User: What is the target?

Reply: It is an Actinomycetota protein containing an Activator of Hsp90 ATPase homologue 1/2-like C-terminal domain, and the sequence may cover just one domain. The site is mainly a face of beta strands, rich in arginine, with loops and a helix alongside.

User: Here are the sequences.

Target: MTVGRSKDAGWMIGVSETVASPVATVWDFMLSQDGLATWLGGDVTLQPEKGAPYETADGTTGEVRGFREHDRVRLTWRPKDRAHESTIQFTVSAKGNKGDKTTLRFHQERLTGPEEREAQRVHWRGVLDTIVHKLGNRD

Starting 72-residue minibinder: MLTIEEVLELARKKFDKLKKYFKEKNGVEFSSDAEFYINNDDDEPHVYVLDKKSDNVLRIPLDDFIKIIESL

This is the structural model for those sequences.
Amino acid sequence: MTVGRSKDAGWMIGVSETVASPVATVWDFMLSQDGLATWLGGDVTLQPEKGAPYETADGTTGEVRGFREHDRVRLTWRPKDRAHESTIQFTVSAKGNKGDKTTLRFHQERLTGPEEREAQRVHWRGVLDTIVHKLGNRD
Amino acid sequence: MLTIEEVLELARKKFDKLKKYFKEKNGVEFSSDAEFYINNDDDEPHVYVLDKKSDNVLRIPLDDFIKIIESL
Repeated sequence: MTVGRSKDAGWMIGVSETVASPVATVWDFMLSQDGLATWLGGDVTLQPEKGAPYETADGTTGEVRGFREHDRVRLTWRPKDRAHESTIQFTVSAKGNKGDKTTLRFHQERLTGPEEREAQRVHWRGVLDTIVHKLGNRD
Repeated sequence: MLTIEEVLELARKKFDKLKKYFKEKNGVEFSSDAEFYINNDDDEPHVYVLDKKSDNVLRIPLDDFIKIIESL
């Protein structure tokens, strides 16, 4: 019942990469000031409780829908000039059994059509690539 | 009652049938490289089907996913 509304492929998106860093390292970066500025927006701190509101310096607003340390953050998300909100989420999970790699995933849902899906896919792919670059090149 | 590991194993075993199901029911096409991931969303477990080649994703409640697998 929570799958996309139509038979089109363009109503949800997800991008992922494996990073050669432990889960805690990737998680700490994602919630650091630099990480938040990269994927969410500047001058923001997320409260860990469901329903807590947030607003970034550039006017993105929403509320926390899920927050589990070293696992995931799920938010409603409306940048200042957008007509509707969507839901975004990142997850981190261990890759392999050595504790040295993490799969980082972004997921977005409640998109309104294929044009928005493609625009958001490009956006989150770029964000993800930036994060992976910042984390991966230090190794 | 199936464990998370058993659900993932069945999903891999029935993957070709699942791809056809998702294309027919949801209009979403997945490549052979698609992955399954299970996490709690809003205190309810969900299965994510993620395809790195297309960036397609589906988010399905675990109980619904099990019913789909059992129907295939």

How are substitutions judged?

Reply: Each trial is compared with the running best, initially the starting design. All structures and binding effects here are computed by a model, not measured in a laboratory.

User: What does Val57His do in the binder's third strand?

Reply: It is predicted to weaken binding. Valine rests against the target's Met12, Ile13, Gly14 and His107, whereas the histidine variant cannot be placed reliably. A larger, polar ring probably suits this mostly nonpolar patch poorly.

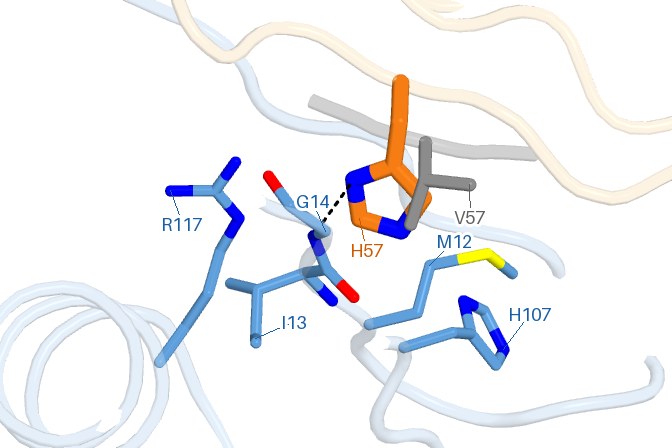
Val57His near target Met12, Ile13, Gly14 and His107, with the old side chain gray, the new one orange and target residues blue. The close-ups each come from a single predicted structure, whose polar contacts are dashed; the discussion ignores those that don't recur across predictions.

User: And Tyr48Leu, in the second strand?

Reply: This is predicted to destabilize the complex. Tyrosine hydrogen-bonds to target Gln89 and leans on His107. Leucine has neither hydroxyl nor aromatic ring, which may be why no dependable binding mode emerges.

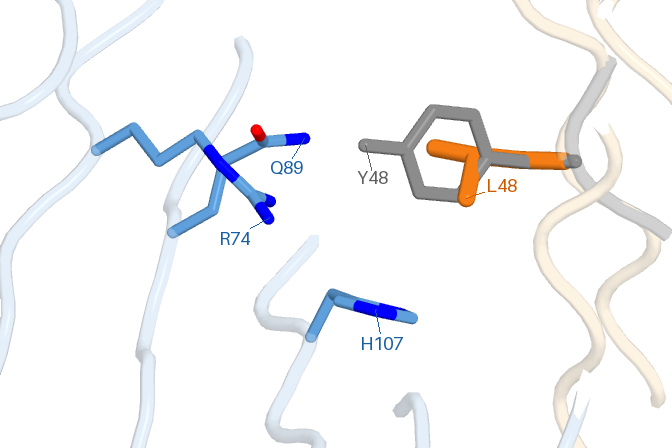
Tyr48Leu overlaid on the earlier pose, with target Arg74, Gln89 and His107.

User: What about Arg59Val, in the third strand?

Reply: It is predicted to weaken binding. The arginine forms a salt bridge with target Glu109, though it also lies against the like-charged Arg74. Valine removes both attraction and repulsion, and the binder's placement becomes uncertain.

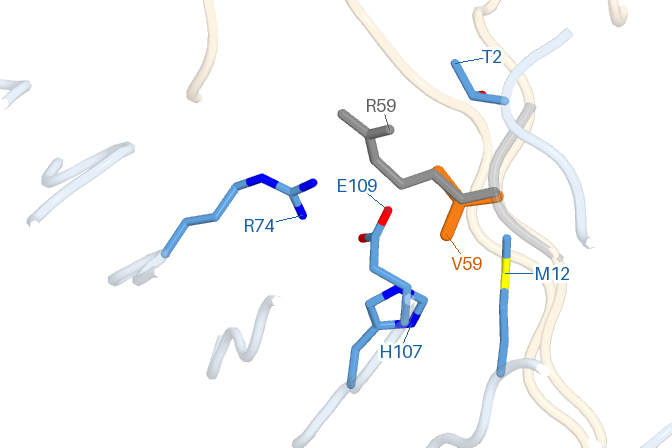
Arg59Val overlaid on the earlier pose, with target Met12, Arg74 and Glu109.

User: How do Asn26Val, Tyr48Trp and Arg59Met fare together?

Reply: The set is predicted to destabilize the complex. Asn26, in the binder's first helix, only grazes target Ser6 and Lys7, while the other substitutions remove the hydroxyl that meets Gln89 and the charge that meets Glu109. No reliable pose results, and the blame cannot be divided.

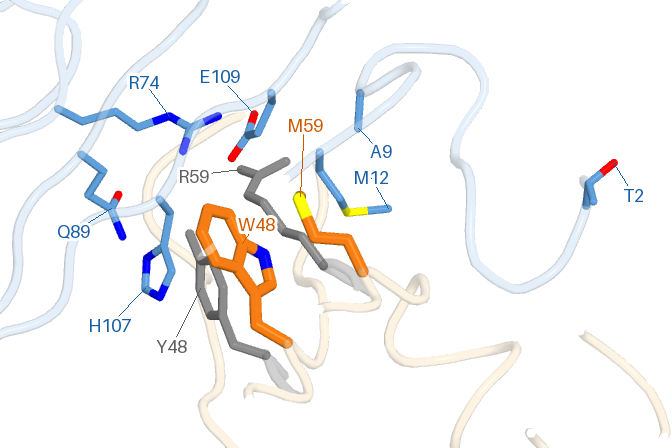
Arg59Met and Tyr48Trp, with target Arg74, Gln89, His107 and Glu109.

User: And Glu35Asp with Tyr37Met and Tyr48Arg?

Reply: Together they are predicted to weaken binding. In the binder's first strand, Glu35 forms a salt bridge with target Arg105, and Tyr37 lies against that arginine. The trial shortens the acid, removes two aromatic rings and adds positive charge near target Arg74. Any of these could explain the uncertain docking.

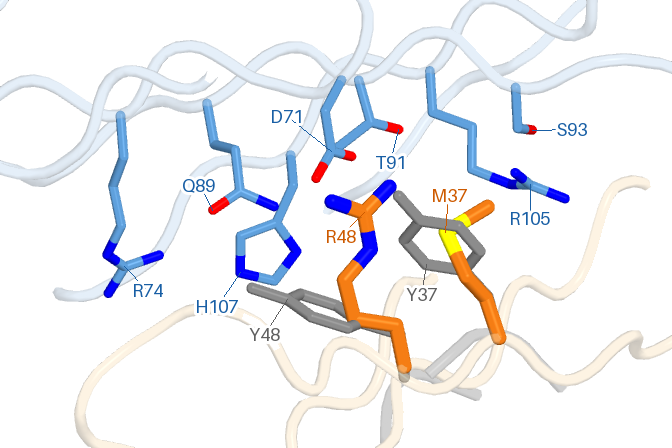
Tyr48Arg and Tyr37Met overlaid on the earlier pose, with target Arg74, Gln89, Arg105 and His107.

User: What happens with Glu24Leu?

Reply: Binding is predicted to stay about the same. Neither side chain at this first-helix position makes steady contact with the target. The starting design remains the running best.

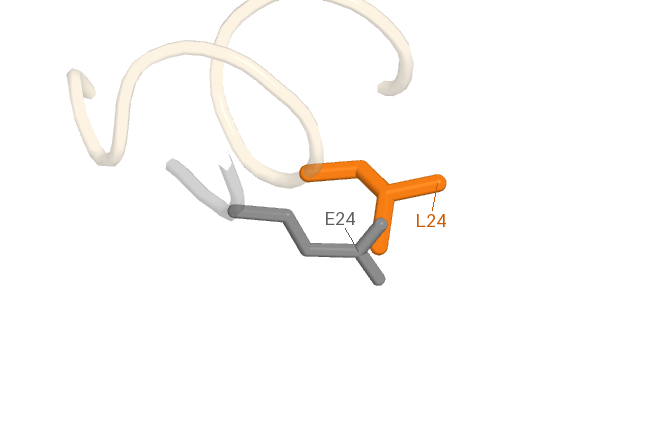
Glu24Leu, with no target residue close enough to draw.

User: What does Arg59Glu do?

Reply: Reversing the charge is predicted to destabilize the complex. Glutamate might attract target Arg74, but it would also face Glu109, the arginine's salt-bridge partner. The model finds no convincing arrangement.

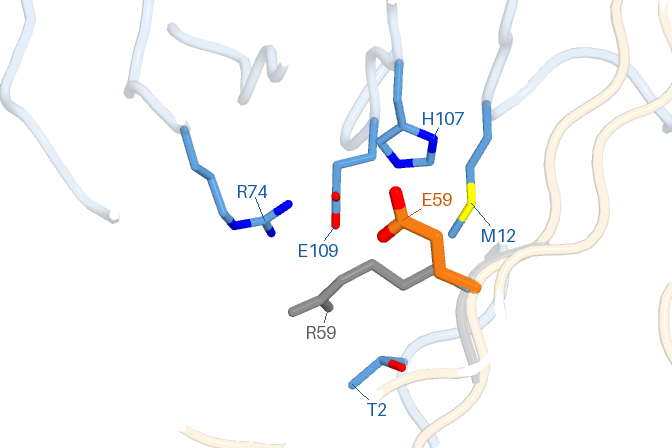
Arg59Glu overlaid on the earlier pose, with target Arg74, His107 and Glu109.

User: And Arg59Trp?

Reply: It is predicted to weaken binding, again with no trustworthy pose. A broad ring apparently cannot stand in for a flexible, positive side chain between target Arg74 and Glu109.

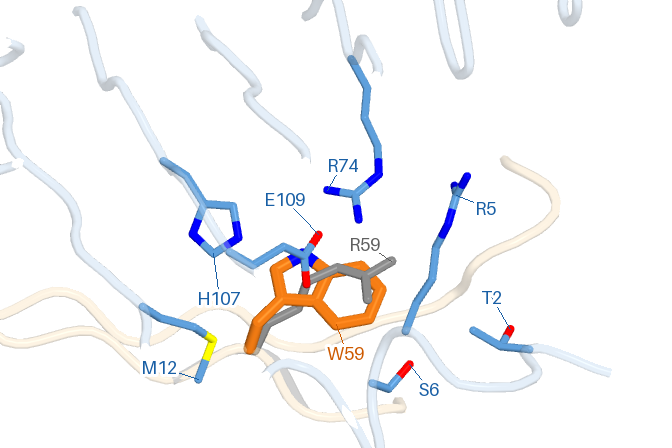
Arg59Trp, with target Met12, Arg74 and Glu109.

User: What about Val28Tyr, in a binder loop?

Reply: It is predicted to strengthen binding greatly, and this design becomes the running best. Valine has no steady target contact, but the longer tyrosine reaches target Val3, and the pose shifts. Binder Glu35 gains a hydrogen bond to Ser16 and packing against Arg105, while binder Ile38 meets Arg72. Binder Tyr48 loses its bond to Gln89, and Arg59 leaves both its Glu109 salt bridge and the repulsion from Arg74. The gain may reflect this repositioning as much as the new nonpolar contact.

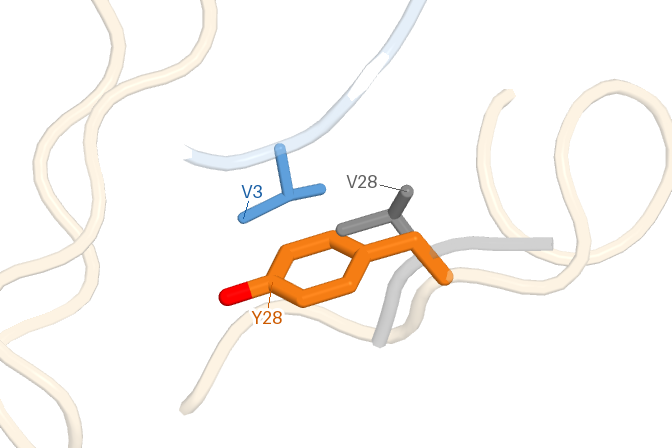
Val28Tyr beside target Val3, with the old binder overlaid on the new pose.

User: How does Asp41Asn fare?

Reply: It is predicted to destabilize the complex severely. In the running best, this loop aspartate forms salt bridges with target Arg68 and Arg72, touches Gly66 and makes a backbone hydrogen bond to Lys50. Asparagine is similar in size but neutral, so the loss of a reliable pose suggests that the charge matters.

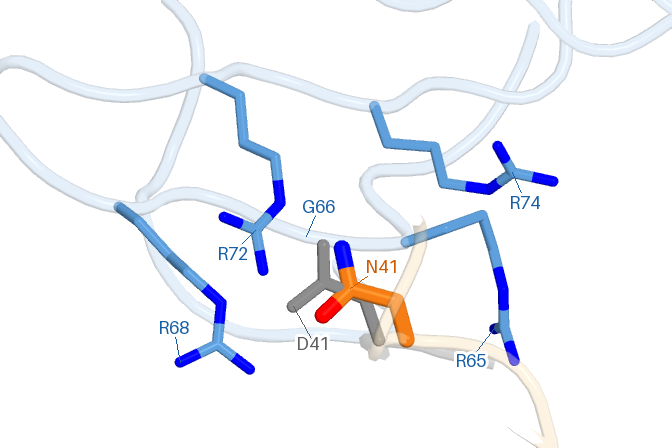
Asp41Asn overlaid on the earlier pose, with target Gly66, Arg68 and Arg72.

User: And Arg59Leu?

Reply: This is predicted to weaken binding sharply, leaving the binder's position unresolved. Arg59 now rests on target Ala9 and Met12 with no salt bridge, so leucine might seem suitable. Those contacts do not explain the result, though length or positive charge may still count.

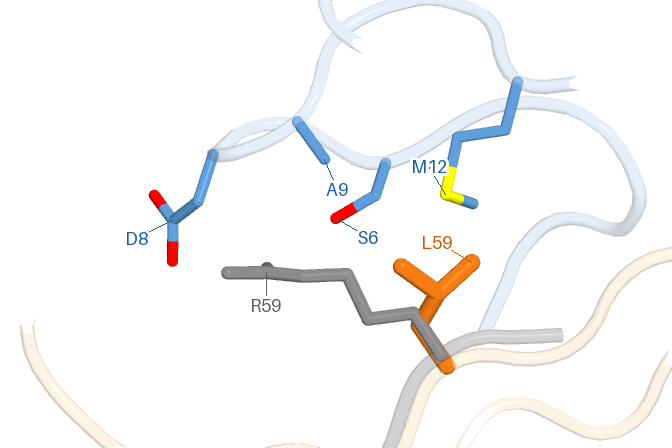
Arg59Leu overlaid on the earlier pose, with target Ala9 and Met12.

User: What do Tyr37Trp, Asp55Ser and Arg59Lys do together?

Reply: They are predicted to stabilize the complex, and all three carry forward in the running best. Trp37 keeps the tyrosine's packing against target Arg105 and His107, and trades a hydrogen bond to His107 for one to Gln89. Ser55, in the third strand, gives up salt bridges to target Arg121 and Arg125, but retains the backbone pairing with Gly14 and adds a hydrogen bond to that residue's backbone. Lys59 stays on target Met12, touches Ser6 and restores the Glu109 salt bridge, albeit near Arg74.

Elsewhere, binder Asn39 and Tyr48 gain hydrogen bonds to Gln89 and Arg74 respectively, and Leu50 meets Val15, while Glu35 and Ile38 lose some contacts. No single substitution can take the credit.

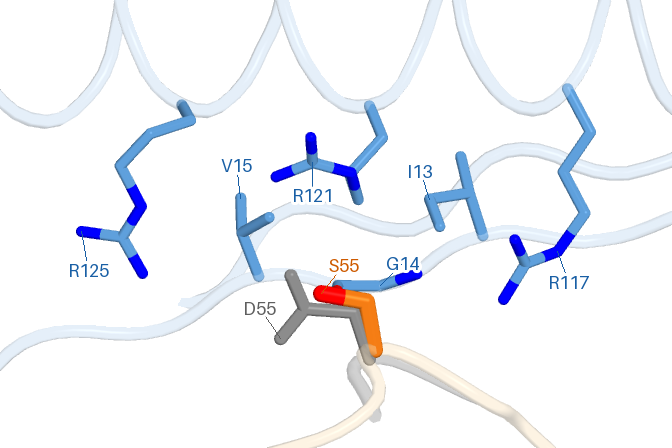
Asp55Ser, with target Gly14, Arg121 and Arg125.

User: What about Asn39Ile, in the first strand?

Reply: It is predicted to weaken binding. Isoleucine touches target Arg72 but cannot make asparagine's hydrogen bond to Gln89. The bonds from binder Trp37 to Gln89 and Tyr48 to Arg74 also vanish, as does Leu50's contact with Arg105. The amide probably helps organize a polar network.

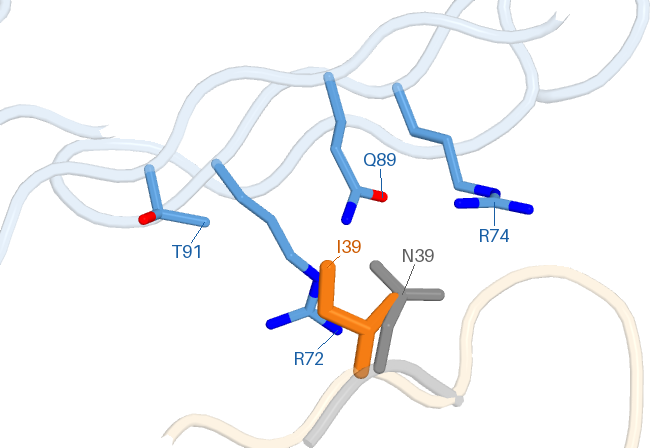
Asn39Ile, with target Arg72, Arg74 and Gln89.

User: And Lys52Asn?

Reply: This loop substitution is predicted to destabilize the complex. Lysine only brushes target Ser16, whereas asparagine hydrogen-bonds to it. The contacts do not explain the loss, but an added hydrogen bond evidently need not improve a design.

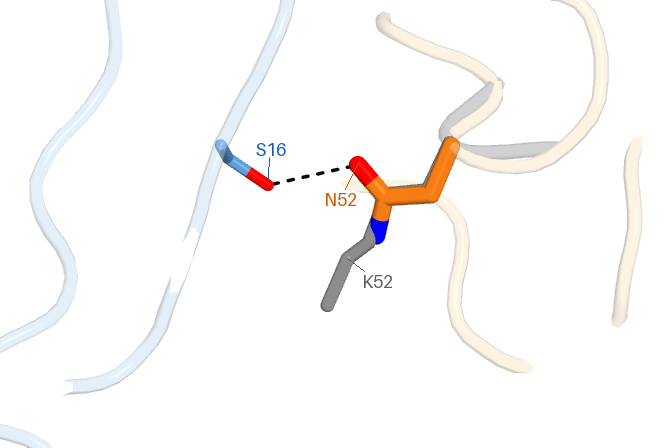
Lys52Asn beside target Ser16.

User: How does Val57Gln fare?

Reply: It is predicted to weaken binding drastically. Valine nestles against target Met12, Ile13 and His107, and with glutamine no credible pose remains. As with histidine, a larger polar group seems ill suited to a spot filled by a compact, strand-favoring residue.

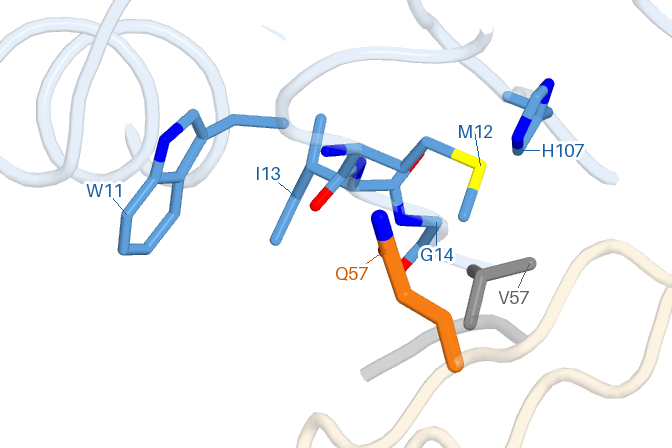
Val57Gln overlaid on the earlier pose, with target Met12, Ile13 and His107.

User: What does Glu35Ser do?

Reply: It is predicted to strengthen binding and joins the running best. Glutamate's salt bridge to target Arg105 and hydrogen bond to Ser16 give way to a serine hydrogen bond with Arg105. Binder Phe36 gains a backbone hydrogen bond to that arginine, and Trp37 reaches Thr91. The smaller side chain may let the strand settle closer, outweighing Leu50's lost contact with Arg105 and binder Lys52's new proximity to the like-charged Lys95.

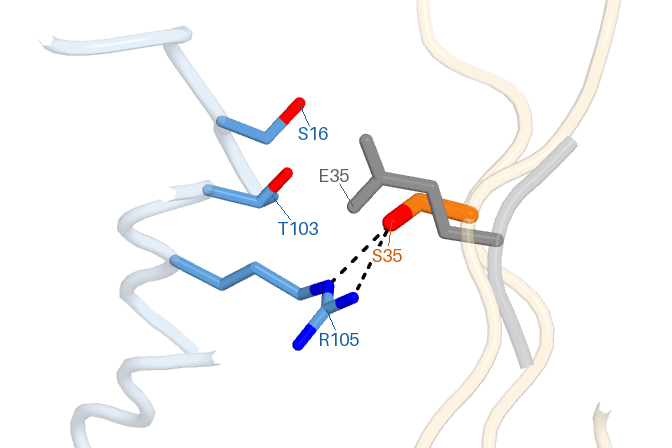
Glu35Ser, with target Ser16, Thr103 and Arg105.

User: And Tyr48Lys?

Reply: It is predicted to destabilize the complex heavily. Tyrosine lies against target His107, while the lysine variant has no dependable placement. Losing the ring and adding positive charge near target Arg74 could both contribute.

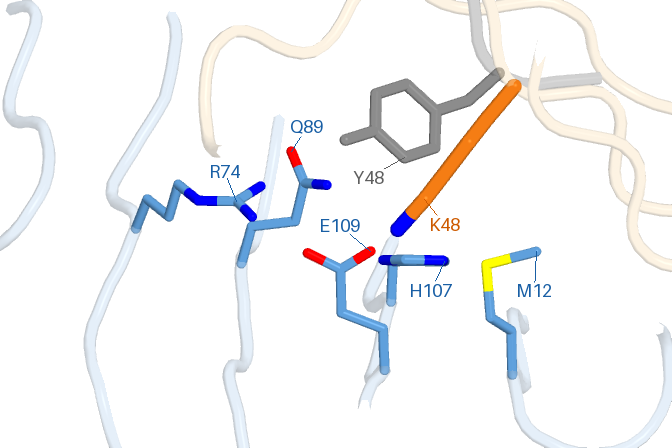
Tyr48Lys overlaid on the earlier pose, with target Arg74, Gln89 and His107.

User: Which design is best overall?

Reply: The one carrying Val28Tyr, Glu35Ser, Tyr37Trp, Asp55Ser and Arg59Lys. It is predicted to bind far more strongly than the start, and its interface is modelled with confidence.

Final sequence: MLTIEEVLELARKKFDKLKKYFKEKNGYEFSSDASFWINNDDDEPHVYVLDKKSSNVLKIPLDDFIKIIESL

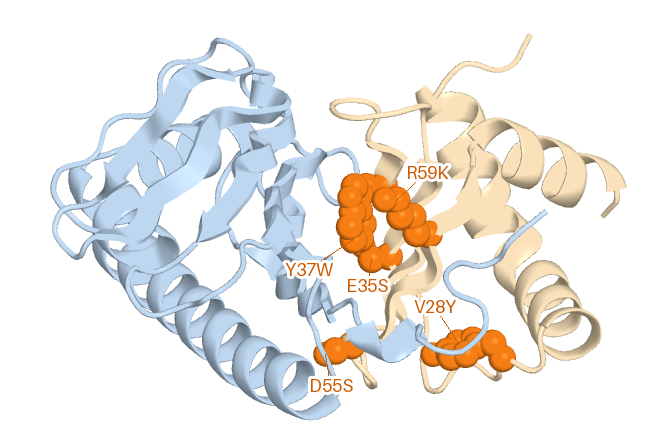
The final complex, with the target pale blue, the binder pale orange and side chains that differ from the start as orange spheres.

User: So what does this target want from a binder?

Reply: The predictions favor a sheet with aromatics at its center: binder Tyr48 against target His107, and Trp37 across Gln89, Thr91, Arg105 and His107. Binder Ser35 and Asn39 supply short polar side chains for Arg105 and Gln89. Along the edge, binder Ser55 pairs with the backbone of target Gly14, and compact, nonpolar Val57 fits against Met12 and Ile13.

They also favor an acidic loop, with binder Asp41 and Asp42 facing target Arg72, Arg65 and Arg74, and a long, positive side chain at binder position 59, near Glu109. Tyrosine at position 28 brings a large predicted gain, although its contact with target Val3 is not among those in the final model. Trp37, Ser55 and Lys59 are supported only as a group, and Asp42 is never varied.

The predictions argue against neutralizing binder Asp41, replacing Tyr48, making position 39 nonpolar, putting larger polar residues at 57, or placing nonpolar or acidic ones at 59.